# Reshaping a minibinder against a Clostridium DUF4176 protein

A lone tryptophan sat among the leucines of a helix in the target, a DUF4176 domain-containing protein from Clostridium. The binding site stretched from that helix across neighboring strands and loops, and facing it was an 84-residue minibinder. All structures and outcomes here were computed, and none was tested in the laboratory.

Target sequence: MEDKLLPLGSVVDLIGTKEKIVIIGRGPIEKIDNIEQFFDYVGCLYPQGVNPNQQIVFNKEDINTVIFKGYSDAEEDRLNELYLEWIATLKIPKGSIHYNKASSY

Starting binder: MRFRIVNDDDDDDSLYRIMFINYLLYLISKEDDDELARELIRALAQNNFDRLYRLIDSEDSGLSESMRRAFREALDFFEWIMSR

In silico complex, binder last:
């Protein structure tokens, strides 16, 4: 199960930052310049929690450290299998967290 | 290294999509028939709502009436979100 996504409630930091992020969802789809892109995770800043204006999307490749691995059981295992099948069927390109509004600068 | 913020202005629909896709996957995870579950996953990934409704309404699916109702209600709402 090397391709398994982290459970909800996991806490990570990303490459290049020390901010802690709590994983609250998987498979967000963002439309950027009329192009839909998906990410592995959506999270919120720890310890602030959910902020509607600060939902953070990222991929497993962006993770530097898994600080805490969330709760997992058989339900999580089955949901992960279905999630991976869903991802494998999507024809939407994977997004990158290096996007910024560079055209504004 | 930075992160991407999704809910800047008109991104409420993106959050709804995240929330509803995870709930639909949860409903599918309750289905014991792995073949049906995987067909539902594929139809969902393709936004093939006609096939999704056919799969959940099929007499051969083995879904209980309560599960069919839960799926139909969730799909109706998700389809409405996607059409906004």
């Amino acid at each position: 199960m090397e391709d398994k996504l982290l459970p909800l409630g996991s806490v990570v930091d990303l490459i290049g930052t020390k901010e802690k992020i709590v994983i609250i969802g998987r498979g967000p789809i963002e439309k950027i310049d009329n192009i839909e892109q998906f990410f592995d995770y959506v999270g919120c800043l720890y310890p602030q929690g959910v902020n509607p204006n600060q939902q953070i999307v990222f991929n497993k490749e962006d993770i530097n450290t898994v600080i805490f691995k969330g709760y997992s059981d058989a339900e999580e295992d089955r949901l992960n299998e279905l999630y991976l099948e869903w991802i494998a069927t999507l024809k939407i390109p994977k997004g990158s967290i290096h996007y910024n509004k560079a055209s504004s600068y | 290294m930075r992160f991407r913020i999704v809910n800047d202005d008109d991104d409420d629909d993106s959050l709804y999509r995240i929330m509803f896709i995870n709930y639909l996957l949860y409903l599918i995870s309750k289905e014991d028939d792995d073949e049906l579950a995987r067909e539902l996953i594929r139809a969902l990934a393709q936004n093939n709502f006609d096939r999704l409704y056919r799969l959940i309404d099929s007499e051969d699916s083995g879904l209980s009436e309560s599960m069919r109702r839960a799926f139909r209600e969730a799909l109706d709402f998700f389809e409405w979100i996607m059409s906004r």

In the starting model, the binder's N-terminal loop formed backbone hydrogen bonds with target Q55 and V57. Its first helix crossed target P28 and V42, then joined its second helix around the target's tryptophan, W86. Each candidate carried one or two replacements and was compared with the template, meaning the best design up to that point.

## I to M at position 18

The predicted binding verdict on I to M at position 18 was an improvement. In the binder's first helix, I18 had rested against target P28 and V42. Methionine kept both and extended along target G25, R26 and G27, probably because a long, unbranched side chain can settle against backbone that glycines leave exposed. This candidate became the template.

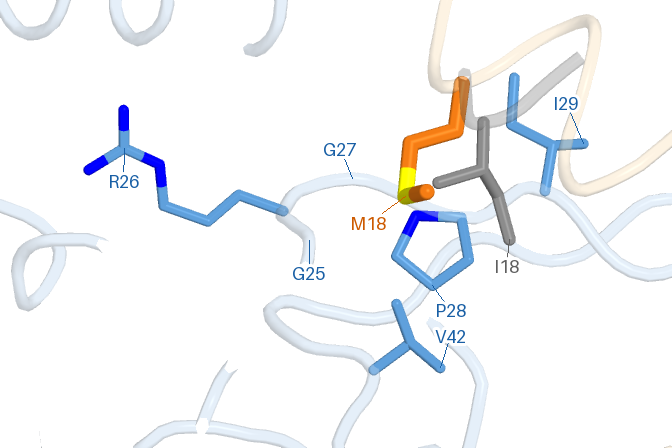
I to M at position 18, with the old side chain in gray, the new one in orange, and target G25 through I29 and V42 in blue. Throughout, dashed lines are the polar contacts of just the one model drawn; the discussion ignores those that don't recur across predictions.

## M to S at position 1 and I to V at position 5

The candidate with M to S at position 1 and I to V at position 5 was predicted to bind more tightly than the template. In the binder's loop, M1 had lacked a steady partner, whereas serine grazed target H98. Valine lay against target Q54, as isoleucine had. These small differences did not explain the gain, and neither replacement could be credited alone. Both were carried forward.

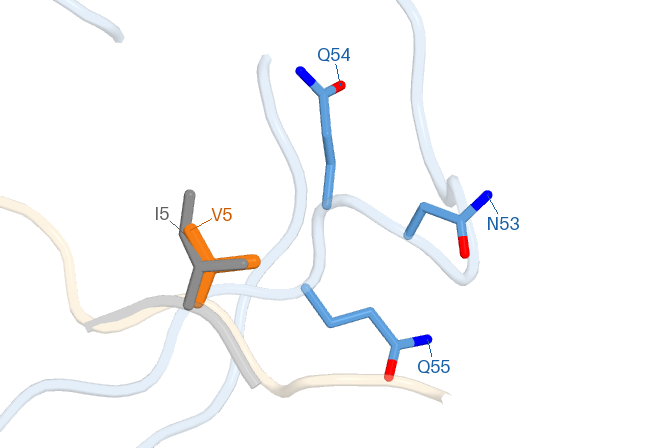
I to V at position 5, beside target N53, Q54 and Q55.

## I to L at position 41 and L to V at position 44

I to L at position 41 with L to V at position 44 appeared to impair modelled binding. In the binder's second helix, L41 retained target E85 and W86 but lost L82, while the shorter V44 scarcely reached W86. Thinner hydrophobic cover over the target helix was a plausible cause, though either replacement could have been responsible. The template stayed as it was.

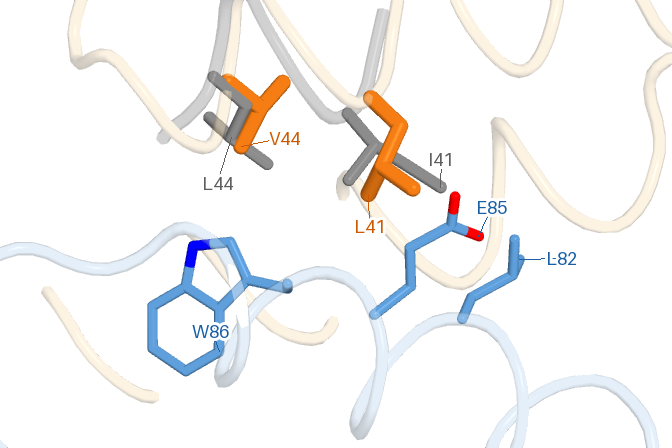
I to L at position 41 and L to V at position 44, with target L82, E85 and W86.

## S to W at position 14 and E to D at position 31

For S to W at position 14 with E to D at position 31, the computed verdict was steady binding. Binder position 14, in the first helix, traded a hydrogen bond to the backbone of target I29 for contact with P28, V42 and Q55. In the following loop, position 31 lost its backbone hydrogen bond to target R78. Gains and losses may have cancelled, and neither replacement was kept.

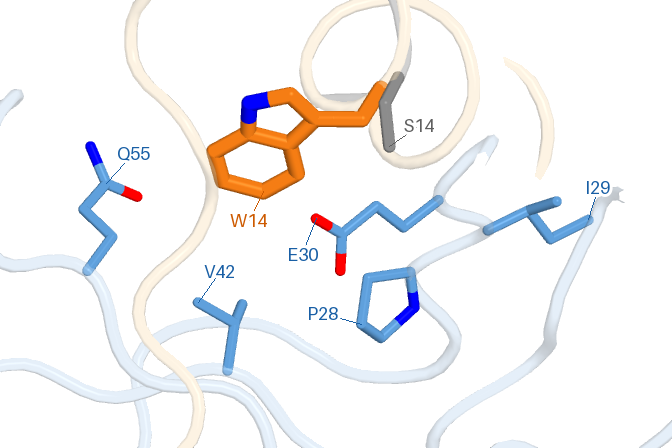
S to W at position 14, among target P28, I29, E30, V42 and Q55.

## N to W at position 22 and E to R at position 31

With N to W at position 22 and E to R at position 31, the candidate was expected to bind about as tightly as the template. In the first helix, tryptophan preserved asparagine's hydrogen bond to the backbone of target R26 and added packing against L5, R26, L79 and Y83. Binder R31, however, lost the link to target R78 and found no steady partner. One change may have masked the other, and the pair was not adopted.

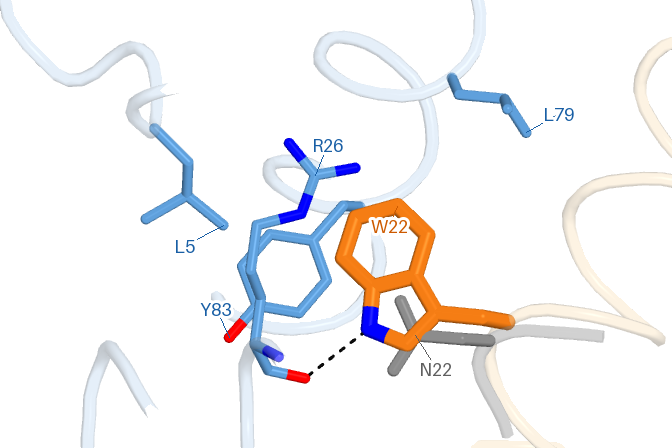
N to W at position 22, with target L5, R26, L79 and Y83.

## I to V at position 21

I to V at position 21 appeared to have no effect on predicted binding. Although a carbon smaller, valine still leaned from the first helix onto target W86, which suggested that either branched side chain could serve there. The template kept I21.

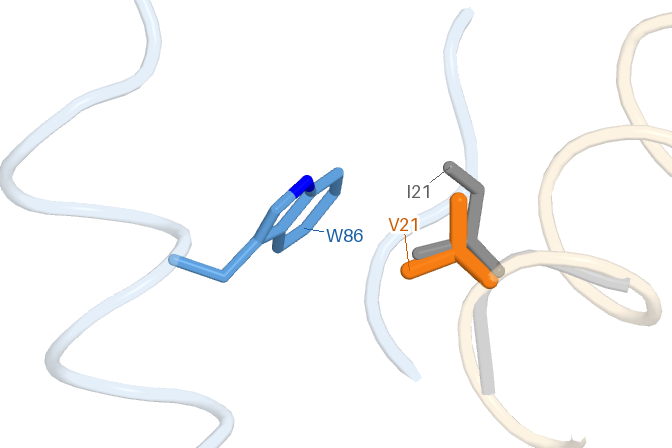
I to V at position 21, next to target W86.

## F to L at position 3

The modelled verdict on F to L at position 3 was that binding held steady. This binder loop residue stayed against target I56 and exchanged L14 for E19. Leucine remained sizeable and hydrophobic, so an aromatic ring seemed dispensable, but the template retained F3.

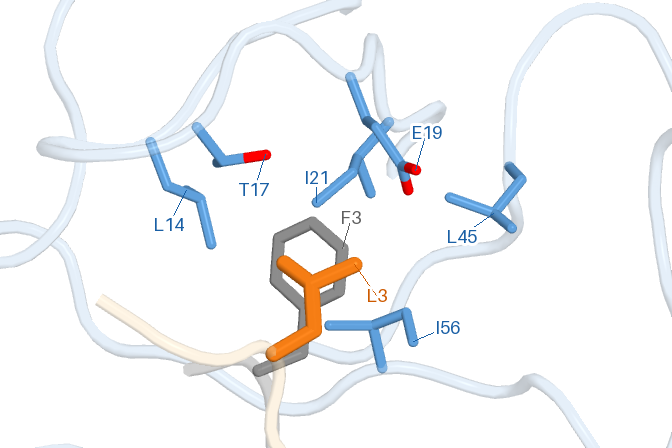
F to L at position 3, near target L14, E19, I21 and I56.

## R to Q at position 2

Taken alone, R to Q at position 2 gave a candidate predicted to bind as tightly as the template. Arginine in the binder's loop had only brushed target I97, and glutamine formed a hydrogen bond with target H98. Such a bond may earn little when water could satisfy the same groups. The replacement was left behind.

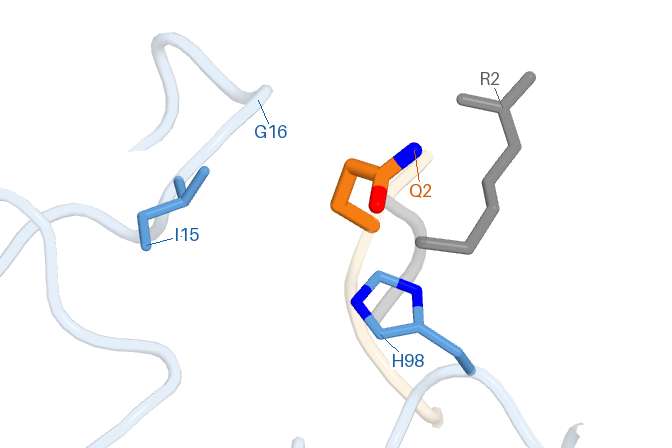
R to Q at position 2, with target I15, G16 and H98.

## V to I at position 6

V to I at position 6 seemed to leave computed binding unchanged. Isoleucine kept the loop's backbone hydrogen bond to target Q55 and its contact with V57, although it no longer nestled against Q55. A backbone bond can survive a modest change of side chain, which may explain the tolerance. V6 remained in the template.

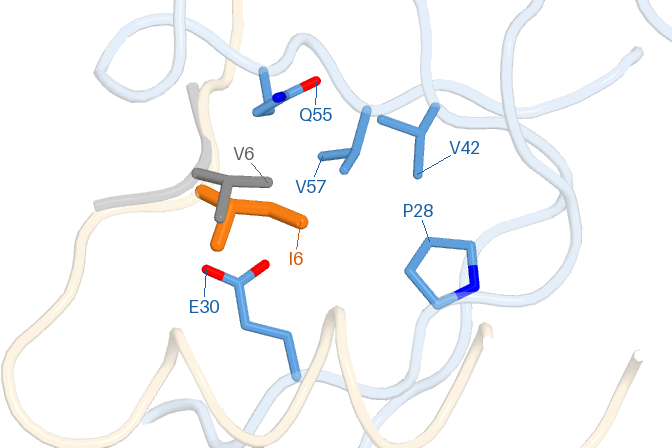
V to I at position 6, near target P28, E30, V42, Q55 and V57.

## N to W at position 22

For N to W at position 22 by itself, the predicted verdict was improved binding. As before, the hydrogen bond to the backbone of target R26 survived while the broad ring met L5, R26, L79 and Y83. It probably buried nonpolar surface that asparagine had left uncovered, without sacrificing the polar contact.

The same replacement had brought no net gain on the same template when paired with E to R at position 31, implying that the arginine had offset its benefit. W22 entered the template, and E31 stayed.

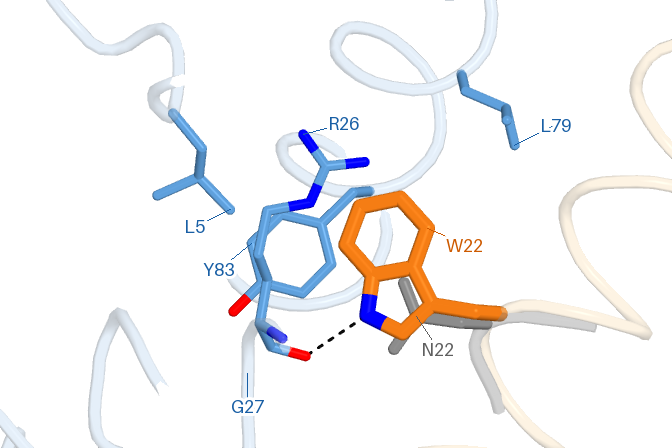
N to W at position 22, among target L5, R26, G27, L79 and Y83.

## R to A at position 2

On its own, R to A at position 2 was expected to match the template in binding. The binder's loop gave up glancing contacts with target I97 and H98, and alanine sat against G16 and T17, while binder F3 lost target T17 and I21. Together with the glutamine result, this suggested that position 2 asked little of its side chain. The template was unchanged.

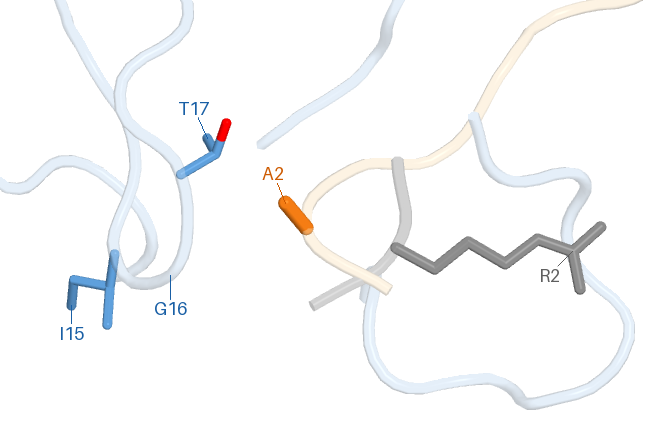
R to A at position 2, beside target I15, G16 and T17.

## A to G at position 45

A to G at position 45 appeared to weaken predicted binding. From the second helix, alanine had fitted against target T89 and L90, whereas glycine only skimmed W86 and T89. Removing the methyl group probably left a gap, and glycine's flexibility may also have made the helix less stable. A45 was retained.

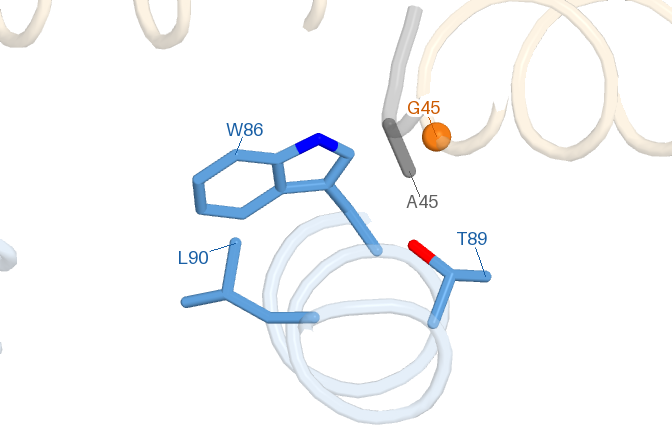
A to G at position 45, facing target W86, T89 and L90.

## F to Y at position 3

The computed verdict on F to Y at position 3 was no real change in binding. Tyrosine held on to target L14 and I56 but lost T17 and I21, and binder R4 lost its salt bridge with target E30. As with leucine, the loop seemed able to accommodate another bulky side chain that still reached target I56. The template kept phenylalanine.

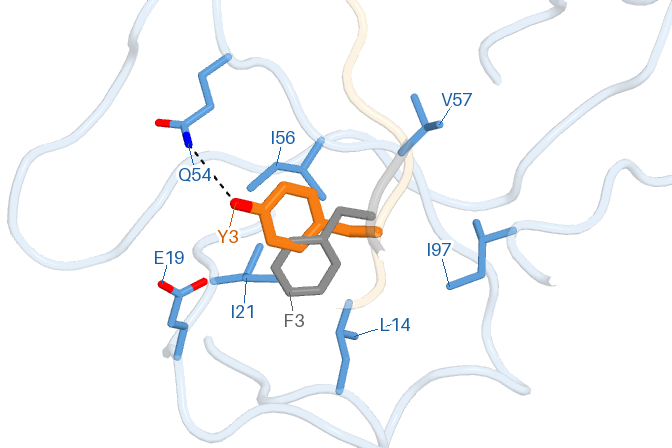
F to Y at position 3, with nearby target residues including L14, I21 and I56.

## A to G at position 45 and Q to A at position 46

The candidate combining A to G at position 45 with Q to A at position 46 was predicted to bind less tightly than the template. Glycine again gave up the close fit against target T89 and L90, and its neighbor in the second helix had no lasting target contact as either residue. Because glycine alone had already been unfavorable, it was the likelier cause. Neither replacement was kept.

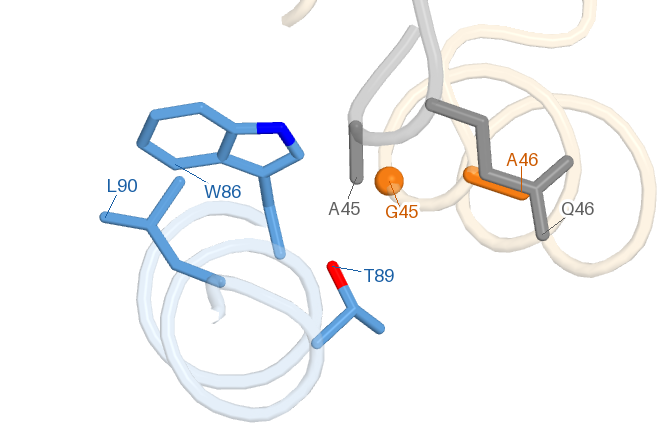
A to G at position 45 and Q to A at position 46, with target W86, T89 and L90.

## L to V at position 25

L to V at position 25 appeared to impair binding in the model. Leucine had reached from the first helix to target L82 and Y83. Valine made only faint contact with these and L79, and binder I28 also lost target L82. Valine was probably too short for this patch, and it is generally less suited to helices. L25 stayed.

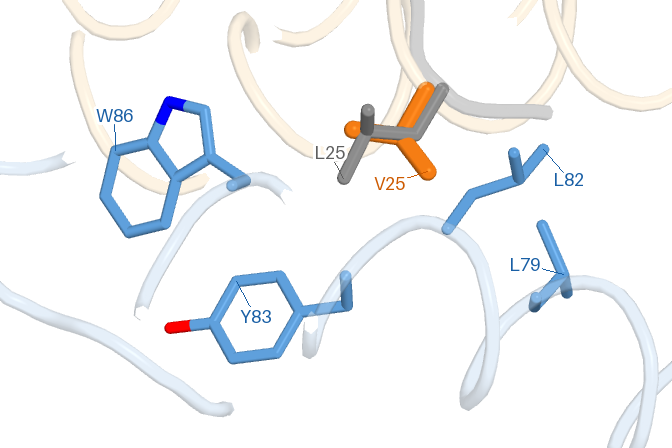
L to V at position 25, opposite target L79, L82, Y83 and W86.

## L to K at position 44

The predicted verdict on L to K at position 44 was far weaker binding. Leucine in the second helix had pressed against target W86, which lysine hardly touched, and the binder's N-terminal loop also shed some contacts. Placing a charge in hydrophobic surroundings was probably costly. The earlier candidate containing V44 had also loosened the W86 contact and fared worse, although it carried a second replacement. The template kept L44.

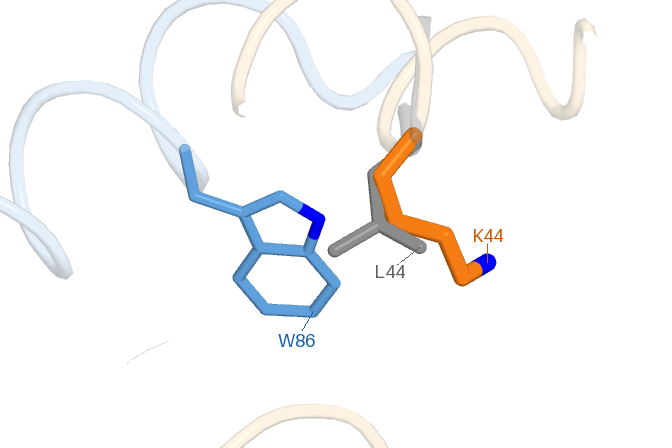
L to K at position 44, beside target W86.

## M to P at position 82 and S to A at position 83

Taken together, M to P at position 82 and S to A at position 83 were expected to loosen binding relative to the template. Both lay in the binder's fourth helix, with no steady target contact before or after, so the contacts offered no explanation. Proline may have disturbed the end of the helix, but it was not tried separately. The pair was dropped.

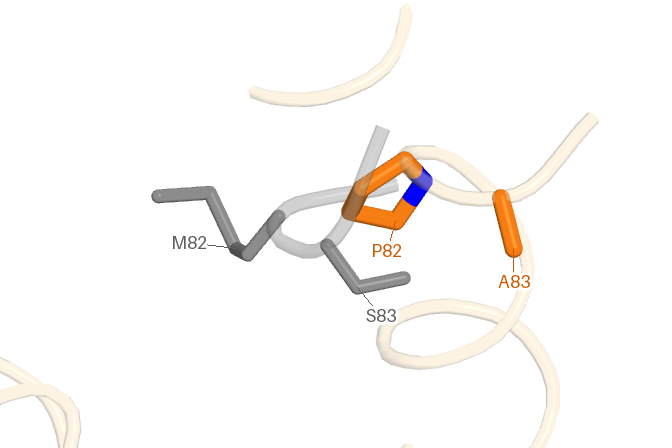
M to P at position 82 and S to A at position 83, with the old binder laid onto the new pose and no target residue near enough to draw.

## R to Y at position 38

R to Y at position 38 appeared to make no difference to predicted binding. Arginine in the second helix had just grazed target E85, while tyrosine lay against both L82 and E85. Elsewhere, binder R4 lost its salt bridge to target E30 and its contact with I97, which may have balanced the added packing. The template retained R38.

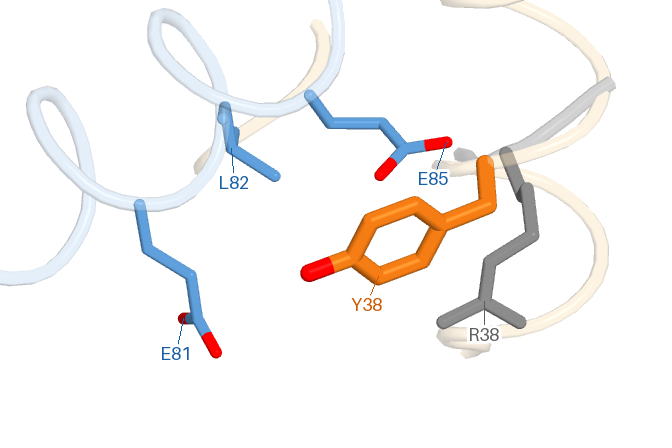
R to Y at position 38, with target E81, L82 and E85.

## The resulting design

The best design overall carried M to S at position 1, I to V at position 5, I to M at position 18 and N to W at position 22. It was predicted to bind far better than the starting binder, and its interface was modelled with confidence.

Its sequence: SRFRVVNDDDDDDSLYRMMFIWYLLYLISKEDDDELARELIRALAQNNFDRLYRLIDSEDSGLSESMRRAFREALDFFEWIMSR

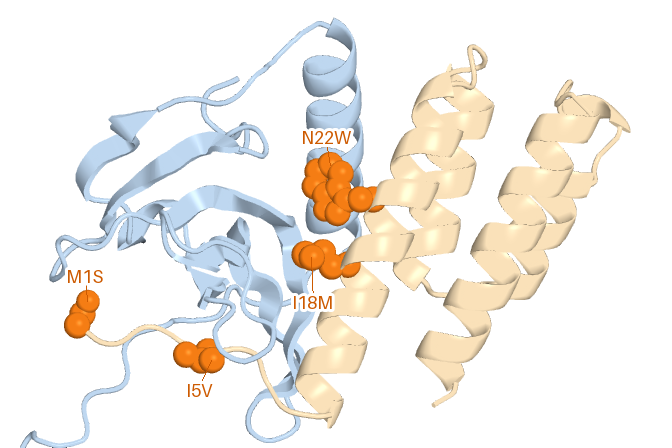
The whole final complex, with the target in pale blue, the binder in pale orange and the side chains that differ from the start as orange spheres.

## What this target wants from a binder

The predictions favored long or broad hydrophobic side chains on the binder's first helix: methionine at position 18 to follow target G25 through P28, and tryptophan at position 22 to reach target L5, L79 and Y83 while hydrogen bonding to the R26 backbone. Along the target helix from L82 through W86 to L90, they favored a close nonpolar fit from binder L25, L44 and A45, accompanied by I41 and either isoleucine or valine at position 21.

Polar contacts framed this core in the favored model. Binder R4 and V6 paired with the target backbone, and binder R17, K30 and D34 formed salt bridges with target E36, E75 and R78, respectively, though those charged residues were never replaced. S1 and V5 were favored as a pair. Positions 2, 3, 6 and 38 tolerated the replacements tried without gaining from them, so a new contact did not by itself mean better predicted binding.

The predictions argued most strongly against lysine at binder position 44, beside target W86. They also disfavored valine at 25, glycine at 45, leucine at 41 paired with valine at 44, proline at 82 paired with alanine at 83 and, by inference, arginine at 31.